A proline, next to a phenylalanine in a surface loop, marks the site where this antibody Fv meets its target, acylphosphatase from Halobacillus. Nearby helices add small nonpolar, polar and acidic side chains. All structures and binding effects here come from computation, and none is measured.

Target: MPRKHLVFHGRVQGVGFRATAQSLAKQHSLTGWVKNKEDGTVELEAEGDDQALQSFYEEIKDGPSPFIKIETIDEQHYEDEKGHRKFKVLY

Starting design: VH: QVQLVQSGAEVKKPGASVKVSCKAFGYTSLVFAMHWVRQAPGQGLEWVGWIFYLFGLTRYAQKFQGRVTMTRDTSISTAYMELSRLRSDDTAVYYCARAKPSRGMGMDSWGQGTMVTVSS VL: DIQMTQSPSSVSASVGDRVTIACQASQYVDNKLNWYQQRPGKAPQLLIYKASNLQSGVPSRFSGSGSGTDFTLTINSLQPEDFATYYCQQGYSGRLTFGGGTKLEIK

Here is the predicted structure of the unmutated complex.
Amino acid sequence: MPRKHLVFHGRVQGVGFRATAQSLAKQHSLTGWVKNKEDGTVELEAEGDDQALQSFYEEIKDGPSPFIKIETIDEQHYEDEKGHRKFKVLY
Amino acid sequence: QVQLVQSGAEVKKPGASVKVSCKAFGYTSLVFAMHWVRQAPGQGLEWVGWIFYLFGLTRYAQKFQGRVTMTRDTSISTAYMELSRLRSDDTAVYYCARAKPSRGMGMDSWGQGTMVTVSS
Amino acid sequence: DIQMTQSPSSVSASVGDRVTIACQASQYVDNKLNWYQQRPGKAPQLLIYKASNLQSGVPSRFSGSGSGTDFTLTINSLQPEDFATYYCQQGYSGRLTFGGGTKLEIK
Repeated sequence: MPRKHLVFHGRVQGVGFRATAQSLAKQHSLTGWVKNKEDGTVELEAEGDDQALQSFYEEIKDGPSPFIKIETIDEQHYEDEKGHRKFKVLY
Repeated sequence: QVQLVQSGAEVKKPGASVKVSCKAFGYTSLVFAMHWVRQAPGQGLEWVGWIFYLFGLTRYAQKFQGRVTMTRDTSISTAYMELSRLRSDDTAVYYCARAKPSRGMGMDSWGQGTMVTVSS
Repeated sequence: DIQMTQSPSSVSASVGDRVTIACQASQYVDNKLNWYQQRPGKAPQLLIYKASNLQSGVPSRFSGSGSGTDFTLTINSLQPEDFATYYCQQGYSGRLTFGGGTKLEIK
């Protein structure tokens, strides 16, 4: 199954982003993780069916709540999976 | 398909409160904002506020701050708007509307509206 | 709060005409500008989201353009069902605002 690796820039920490991303990922039956980075960005990896990944990306890229301001996203797409079993918030 | 069904029309006296409910059918996501929008007879649309369903966080239009409370009960897929200290110029149809993140907070599903009449 | 100014407030047009409705935000709203149609006695319905994207089921004769502060809704080749009131709405700030509306009437 394919996977996406995303790094979100903007007002993305301290605004409920990780919990929101986890809820969206679960809604789309995606596995992976999300974490805050020390540089103020949020890093996320999701794997699952192509259509589910694209739907997830379209929902999250626009700021999934009014409190989240995404300015840019560094996106990488991979054809191979890492075998994540859940979608976790990492610290 | 999401459907939003609102509680029935209400007639209130000035100074009373009203609580309107909005029940959602056909979805499982908690990642959305439920908005409340009102329209006085012959007038345009006026945004009252939103509640972000996942966390229960709210934002209200400045003119309603202190008079409106929005809540939700995720166990029964229902959102509520309570407006207190009613006055005659609160007479309007009150709509609930769902906004998903993928729509730039555009309101892609609307309830049928609830007429609230405030008269002495 | 961000003020949304719609123009014109009303327009008379005939079936087959092209109509353009303008919406101006008092502050930058990126592309977070949405358009609604409201027929008499009905709830509003989303037409255009994020300035230019058609909502599912909306005919291709509707189109939206603009970004930042200046936005336009265009209806090509008006049909009888298009006579309604149209609203713009910004979704950029934490407190949403609507334009005053544009009533489109049959000539």

Numbering is sequential along each chain, not by an antibody scheme. Binder residues carry VH or VL, and unmarked residues belong to the target, such as that proline, Pro66. Each step applies its swaps to the running best, initially the starting design.

What does VH p.Val31Met + p.Ser102Asn do? It brings a large predicted loss. Beforehand, VH Val31 in CDR-H1 rests against helical Thr20 and Leu24, and VH Ser102 in CDR-H3 against Glu59. The variant cannot be placed reliably, so neither swap can be singled out.

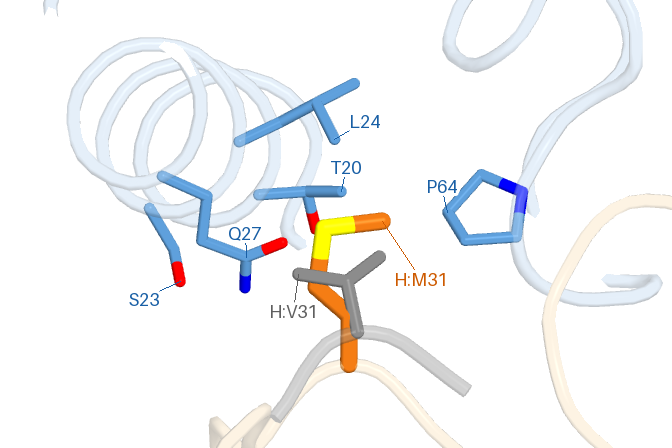
VH p.Val31Met, old side chain gray and new orange, with target Thr20, Ser23, Leu24, Gln27 and Pro64 in blue. Each close-up shows one of several predicted models, with close polar atoms joined by dashes; only those that persist from model to model count as bonds in the text.

How about VH p.Arg59Lys + p.Ser102Arg? The pair ranks far lower. VH Arg59 in CDR-H2 only grazes Phe67, while VH Ser102 meets Glu59. An arginine near a glutamate suggests a salt bridge, but no dependable complex emerges to support one.

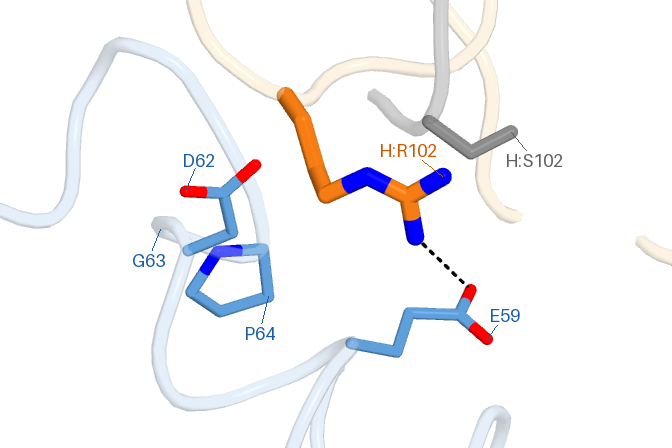
VH p.Ser102Arg with target Glu59, Asp62, Gly63 and Pro64, the old binder overlaid on the new pose.

Where does VH p.Val31Asn + VL p.Tyr92Phe land? Far behind in the prediction, with an uncertain binding mode. Asparagine puts a polar amide where valine meets Leu24, plausibly a poor match. VL Tyr92 in CDR-L3 has a backbone hydrogen bond with Lys69, and its replacement may also contribute.

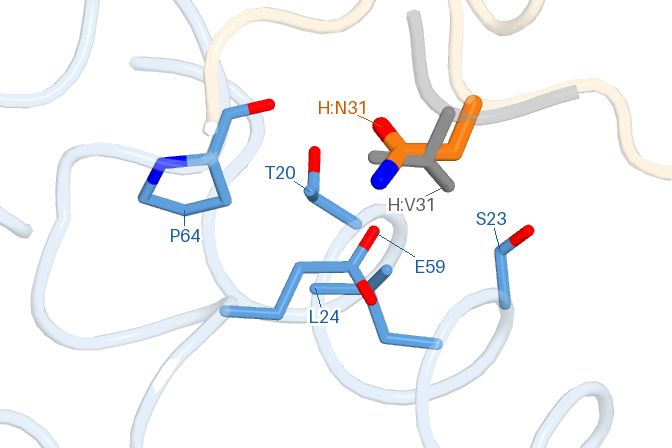
VH p.Val31Asn with target Thr20, Ser23, Leu24, Glu59 and Pro64.

What follows from VH p.Ser29Arg in CDR-H1? It is predicted to be neutral, and is not kept. Serine hydrogen-bonds to target Gln27. Arginine gives up that bond, still leans on the glutamine and forms a salt bridge with Glu59, apparently an even trade.

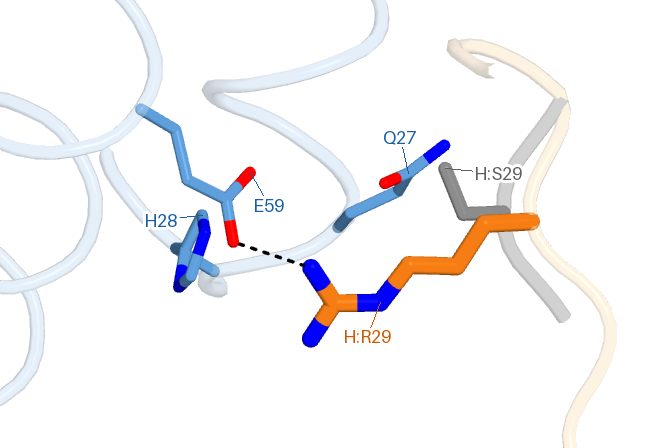
VH p.Ser29Arg with target Gln27, His28 and Glu59.

And VH p.Phe55Asn in CDR-H2? This swap is expected to reduce affinity. The ring lies over Gly16 and Ala19, whose small size leaves room for a broad nonpolar face. A short amide probably cannot cover that patch, though the variant gives no trustworthy structure.

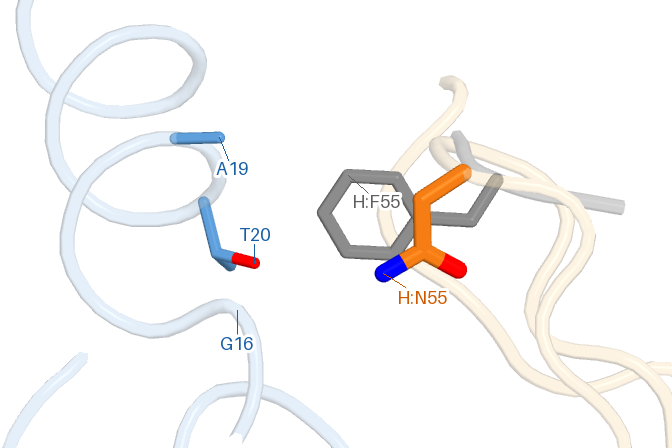
VH p.Phe55Asn with target Gly16, Ala19 and Thr20.

How does VH p.Ser29Gly + p.Phe52Ile fare? It ranks lower. The swaps remove both the hydroxyl at target Gln27 and a CDR-H2 ring that sits against Ser65. With the new geometry unresolved, either could be responsible.

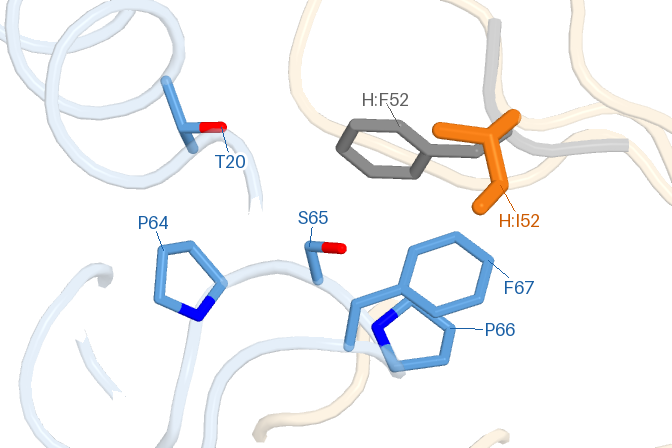
VH p.Phe52Ile with target Thr20 and Pro64 through Phe67.

What about VH p.Ser29Gly alone? It comes out ahead in the prediction and becomes the running best. Glycine loses the hydrogen bond and only brushes target Gln27, while VH Val31 gains Pro64 and VH Met105 leaves Pro66. A more flexible backbone may let CDR-H1 settle differently. The comparison also points to VH p.Phe52Ile as the cost in the previous step.

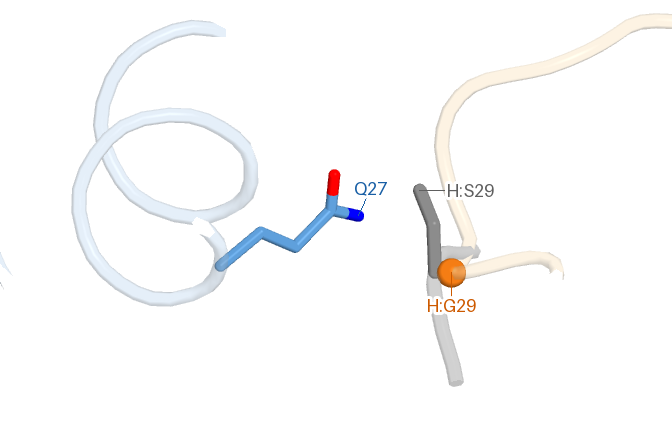
VH p.Ser29Gly with target Gln27.

What happens with VH p.Phe55Ile? The result is a predicted loss. Isoleucine makes no lasting contact in place of the ring on Gly16 and Ala19, and VH Val31 loses Pro64. Being hydrophobic seems insufficient here without the ring's reach and flatness.

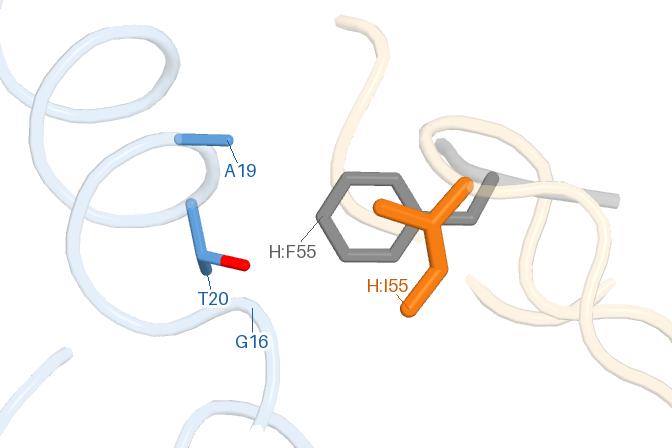
VH p.Phe55Ile with target Gly16, Ala19 and Thr20.

What comes of VH p.Tyr27Gln + p.Ala33Thr, both in CDR-H1? A large predicted gain, and both are carried forward. VH position 27 loses its contact with target Gln27, but VH Thr33 reaches Pro66, which alanine does not, and VH Met105 returns to that proline. Closer packing around Pro66 is a plausible cause, although the swaps are not tested separately.

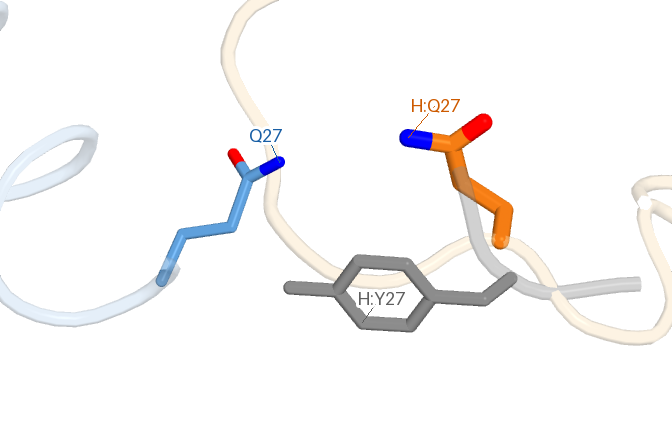
VH p.Tyr27Gln with target Gln27.

How does the site respond to VH p.Thr33Asp + p.Leu57Glu? The pair is predicted to be strongly deleterious. VH Asp33 still meets Pro66, and VH Glu57 in CDR-H2 still meets Phe67, but VH Ser102 loses Glu59. Contact alone is no guarantee: taking a charge out of water and setting it against a nonpolar ring is probably costly.

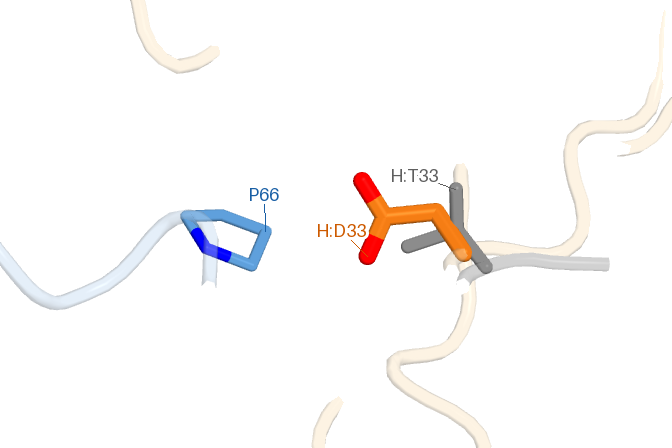
VH p.Thr33Asp with target Pro66.

What does an aromatic ring do there, in VH p.Thr33Tyr? The design ranks far lower. Tyrosine retains Pro66, VH Phe52 gains Pro64 and VH Leu57 gains Pro66. However, VH Trp50 and VH Phe52 lose Phe67, and VH Met105 loses Pro66. The extra bulk appears to displace its neighbours.

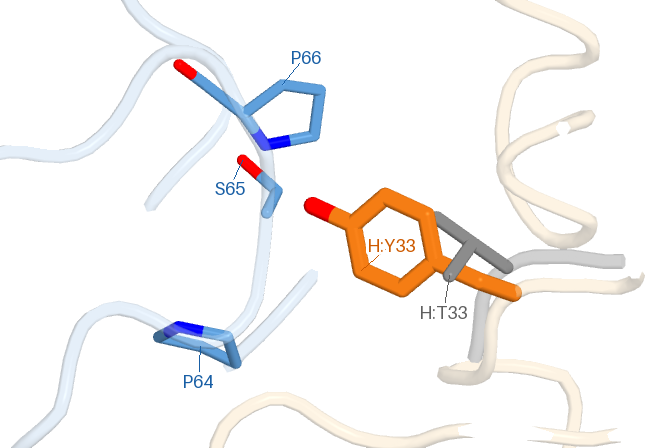
VH p.Thr33Tyr with target Pro64, Ser65 and Pro66.

And VH p.Gln27Tyr + VL p.Gly94Leu? Together they are expected to enhance affinity, and they join the running best. The restored tyrosine only skims target Gln27, while VL Leu94 in CDR-L3 settles against Pro66, where glycine offers no stable contact. VH Ser102 gains a hydrogen bond to Glu59, and VH Phe52 loses Phe67. Leucine suits proline's nonpolar ring, but its share is not isolated.

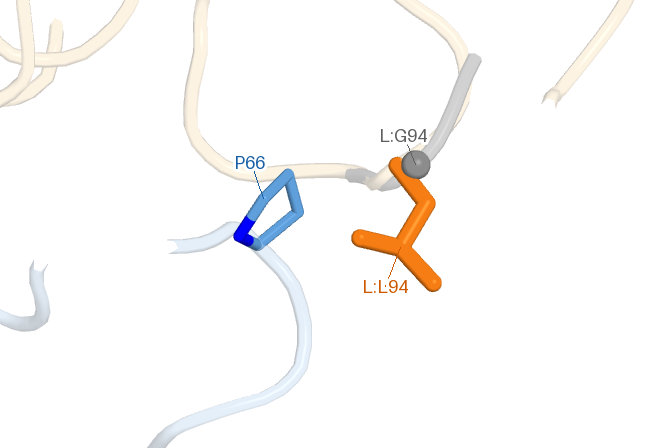
VL p.Gly94Leu with target Pro66.

Where does VH p.Phe52Tyr + p.Phe55Leu stand? It comes out behind in the prediction. VH Tyr52 keeps Ser65 and Pro66 and adds a hydrogen bond to Thr20, but VH Leu55 scarcely reaches Gly16 and Ala19. Among other shifts, Glu59 gains a salt bridge with VH Lys100 and loses its hydrogen bond with VH Ser102. Earlier swaps at VH position 55 make the missing ring a reasonable suspect.

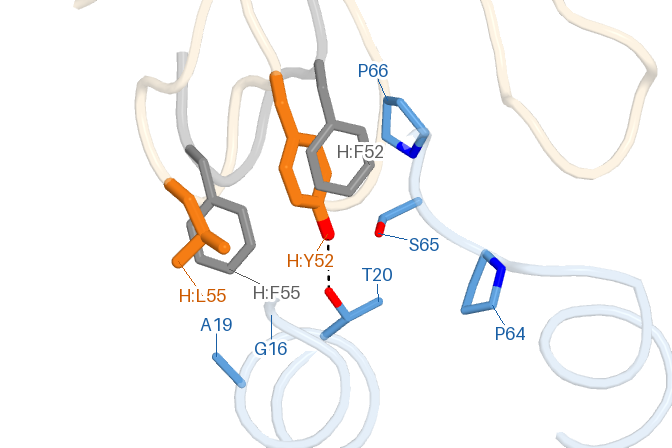
VH p.Phe52Tyr + p.Phe55Leu with target Gly16, Ala19, Thr20 and Pro64 through Pro66.

What is the effect of VH p.Leu54Ile + p.Ser102Gly? A predicted loss. In CDR-H2, VH Leu54 fits against Thr20 and Ser23, whereas isoleucine merely grazes that helix. VH Gly102 gives up the hydrogen bond to Glu59 and only brushes the acidic patch. Either change could matter.

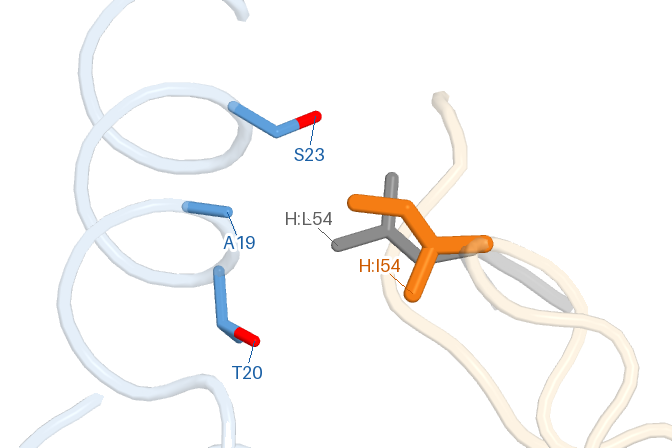
VH p.Leu54Ile with target Ala19, Thr20 and Ser23.

How does VH p.Leu57Asp compare? It ranks about level, and leucine stays. Both side chains lie against Phe67. Tolerance of an acid here hints that VH Asp33 is the greater burden in the earlier acidic pair, though that design has glutamate at VH position 57 and a different background.

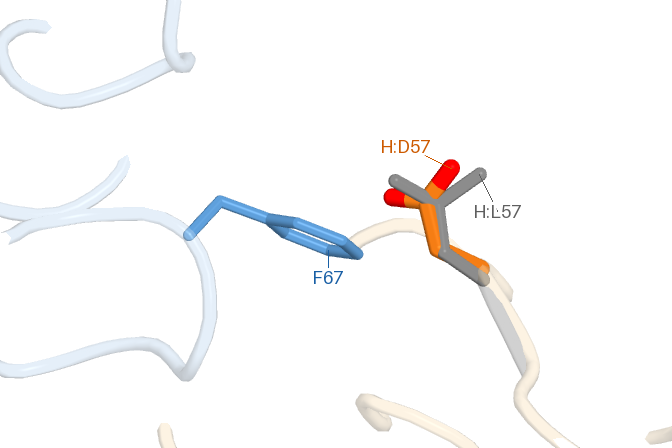
VH p.Leu57Asp with target Phe67.

What about VH p.Leu54Val? It is predicted to be deleterious. Valine loses Thr20 and hardly reaches Ser23. Around it, VH Phe55 shifts from Gly16 to Thr20, VH Val31 loses Thr20 and VH Ser102 loses its hydrogen bond, while VH Leu30 gains a backbone bond with target Gln27. Like isoleucine, valine branches close to the backbone, which may fit this helix less well.

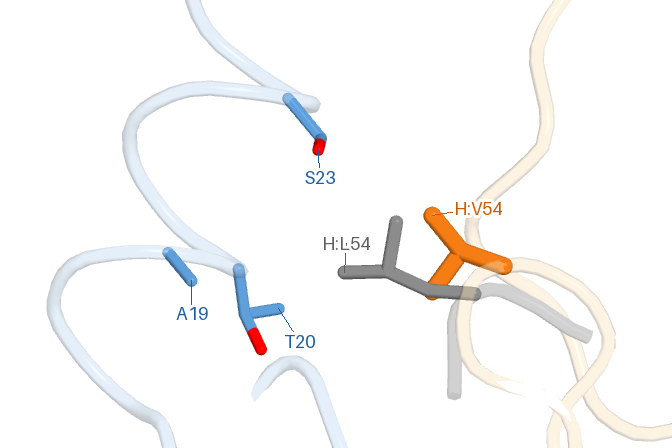
VH p.Leu54Val with target Ala19, Thr20 and Ser23.

How does VH p.Phe52Ile + p.Leu54Tyr turn out? It falls far behind in the prediction. One swap removes the ring on Ser65 and Pro66, and the other enlarges the side chain facing Thr20 and Ser23. No reliable arrangement results, so contacts cannot explain the size of the loss.

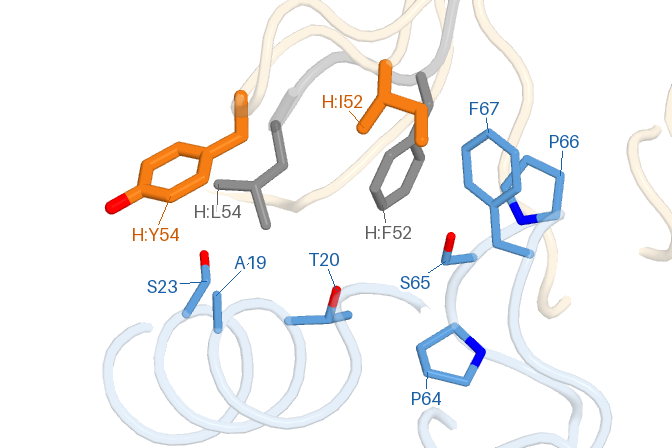
VH p.Phe52Ile + p.Leu54Tyr with target Ala19, Thr20, Ser23 and Pro64 through Phe67.

The overall best carries VH p.Ser29Gly + VH p.Ala33Thr + VL p.Gly94Leu. It ranks far higher than the start, with a confidently predicted interface.

Final design: VH: QVQLVQSGAEVKKPGASVKVSCKAFGYTGLVFTMHWVRQAPGQGLEWVGWIFYLFGLTRYAQKFQGRVTMTRDTSISTAYMELSRLRSDDTAVYYCARAKPSRGMGMDSWGQGTMVTVSS VL: DIQMTQSPSSVSASVGDRVTIACQASQYVDNKLNWYQQRPGKAPQLLIYKASNLQSGVPSRFSGSGSGTDFTLTINSLQPEDFATYYCQQGYSLRLTFGGGTKLEIK

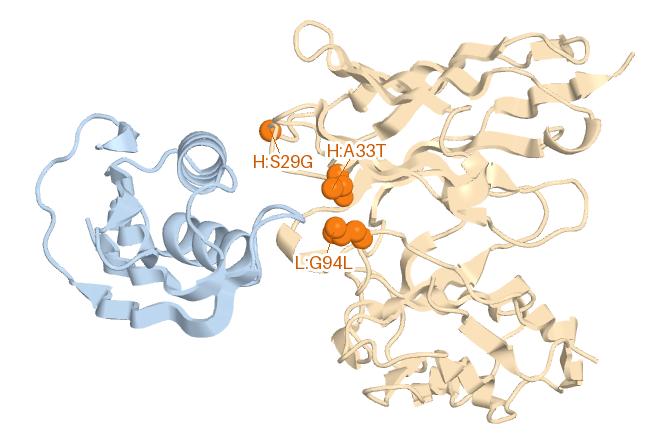
The final complex, target pale blue and binder pale orange, with side chains that differ from the start as orange spheres.

What, then, does this target want? The predictions favor a largely nonpolar enclosure for Pro66, built from VH Trp50, VH Phe52, VH Met105, VL Leu94 and a compact VH Thr33. Along the neighbouring surface, they favor the flat ring of VH Phe55 over Gly16 and Ala19, VH Leu54 against Thr20 and Ser23, and probably a small hydrophobic VH Val31. At the acidic edge, VH Ser102 hydrogen-bonds to Glu59 and VL Lys50 pairs with Asp62. Glycine is preferred at VH position 29, while VH position 57 accepts leucine or aspartate.

They disfavor bulk and probably negative charge at VH position 33, loss of the rings at VH positions 52 and 55, and branching near the backbone at VH position 54. Replacing VH Val31 or VH Ser102 also looks risky, though that evidence comes only from paired swaps.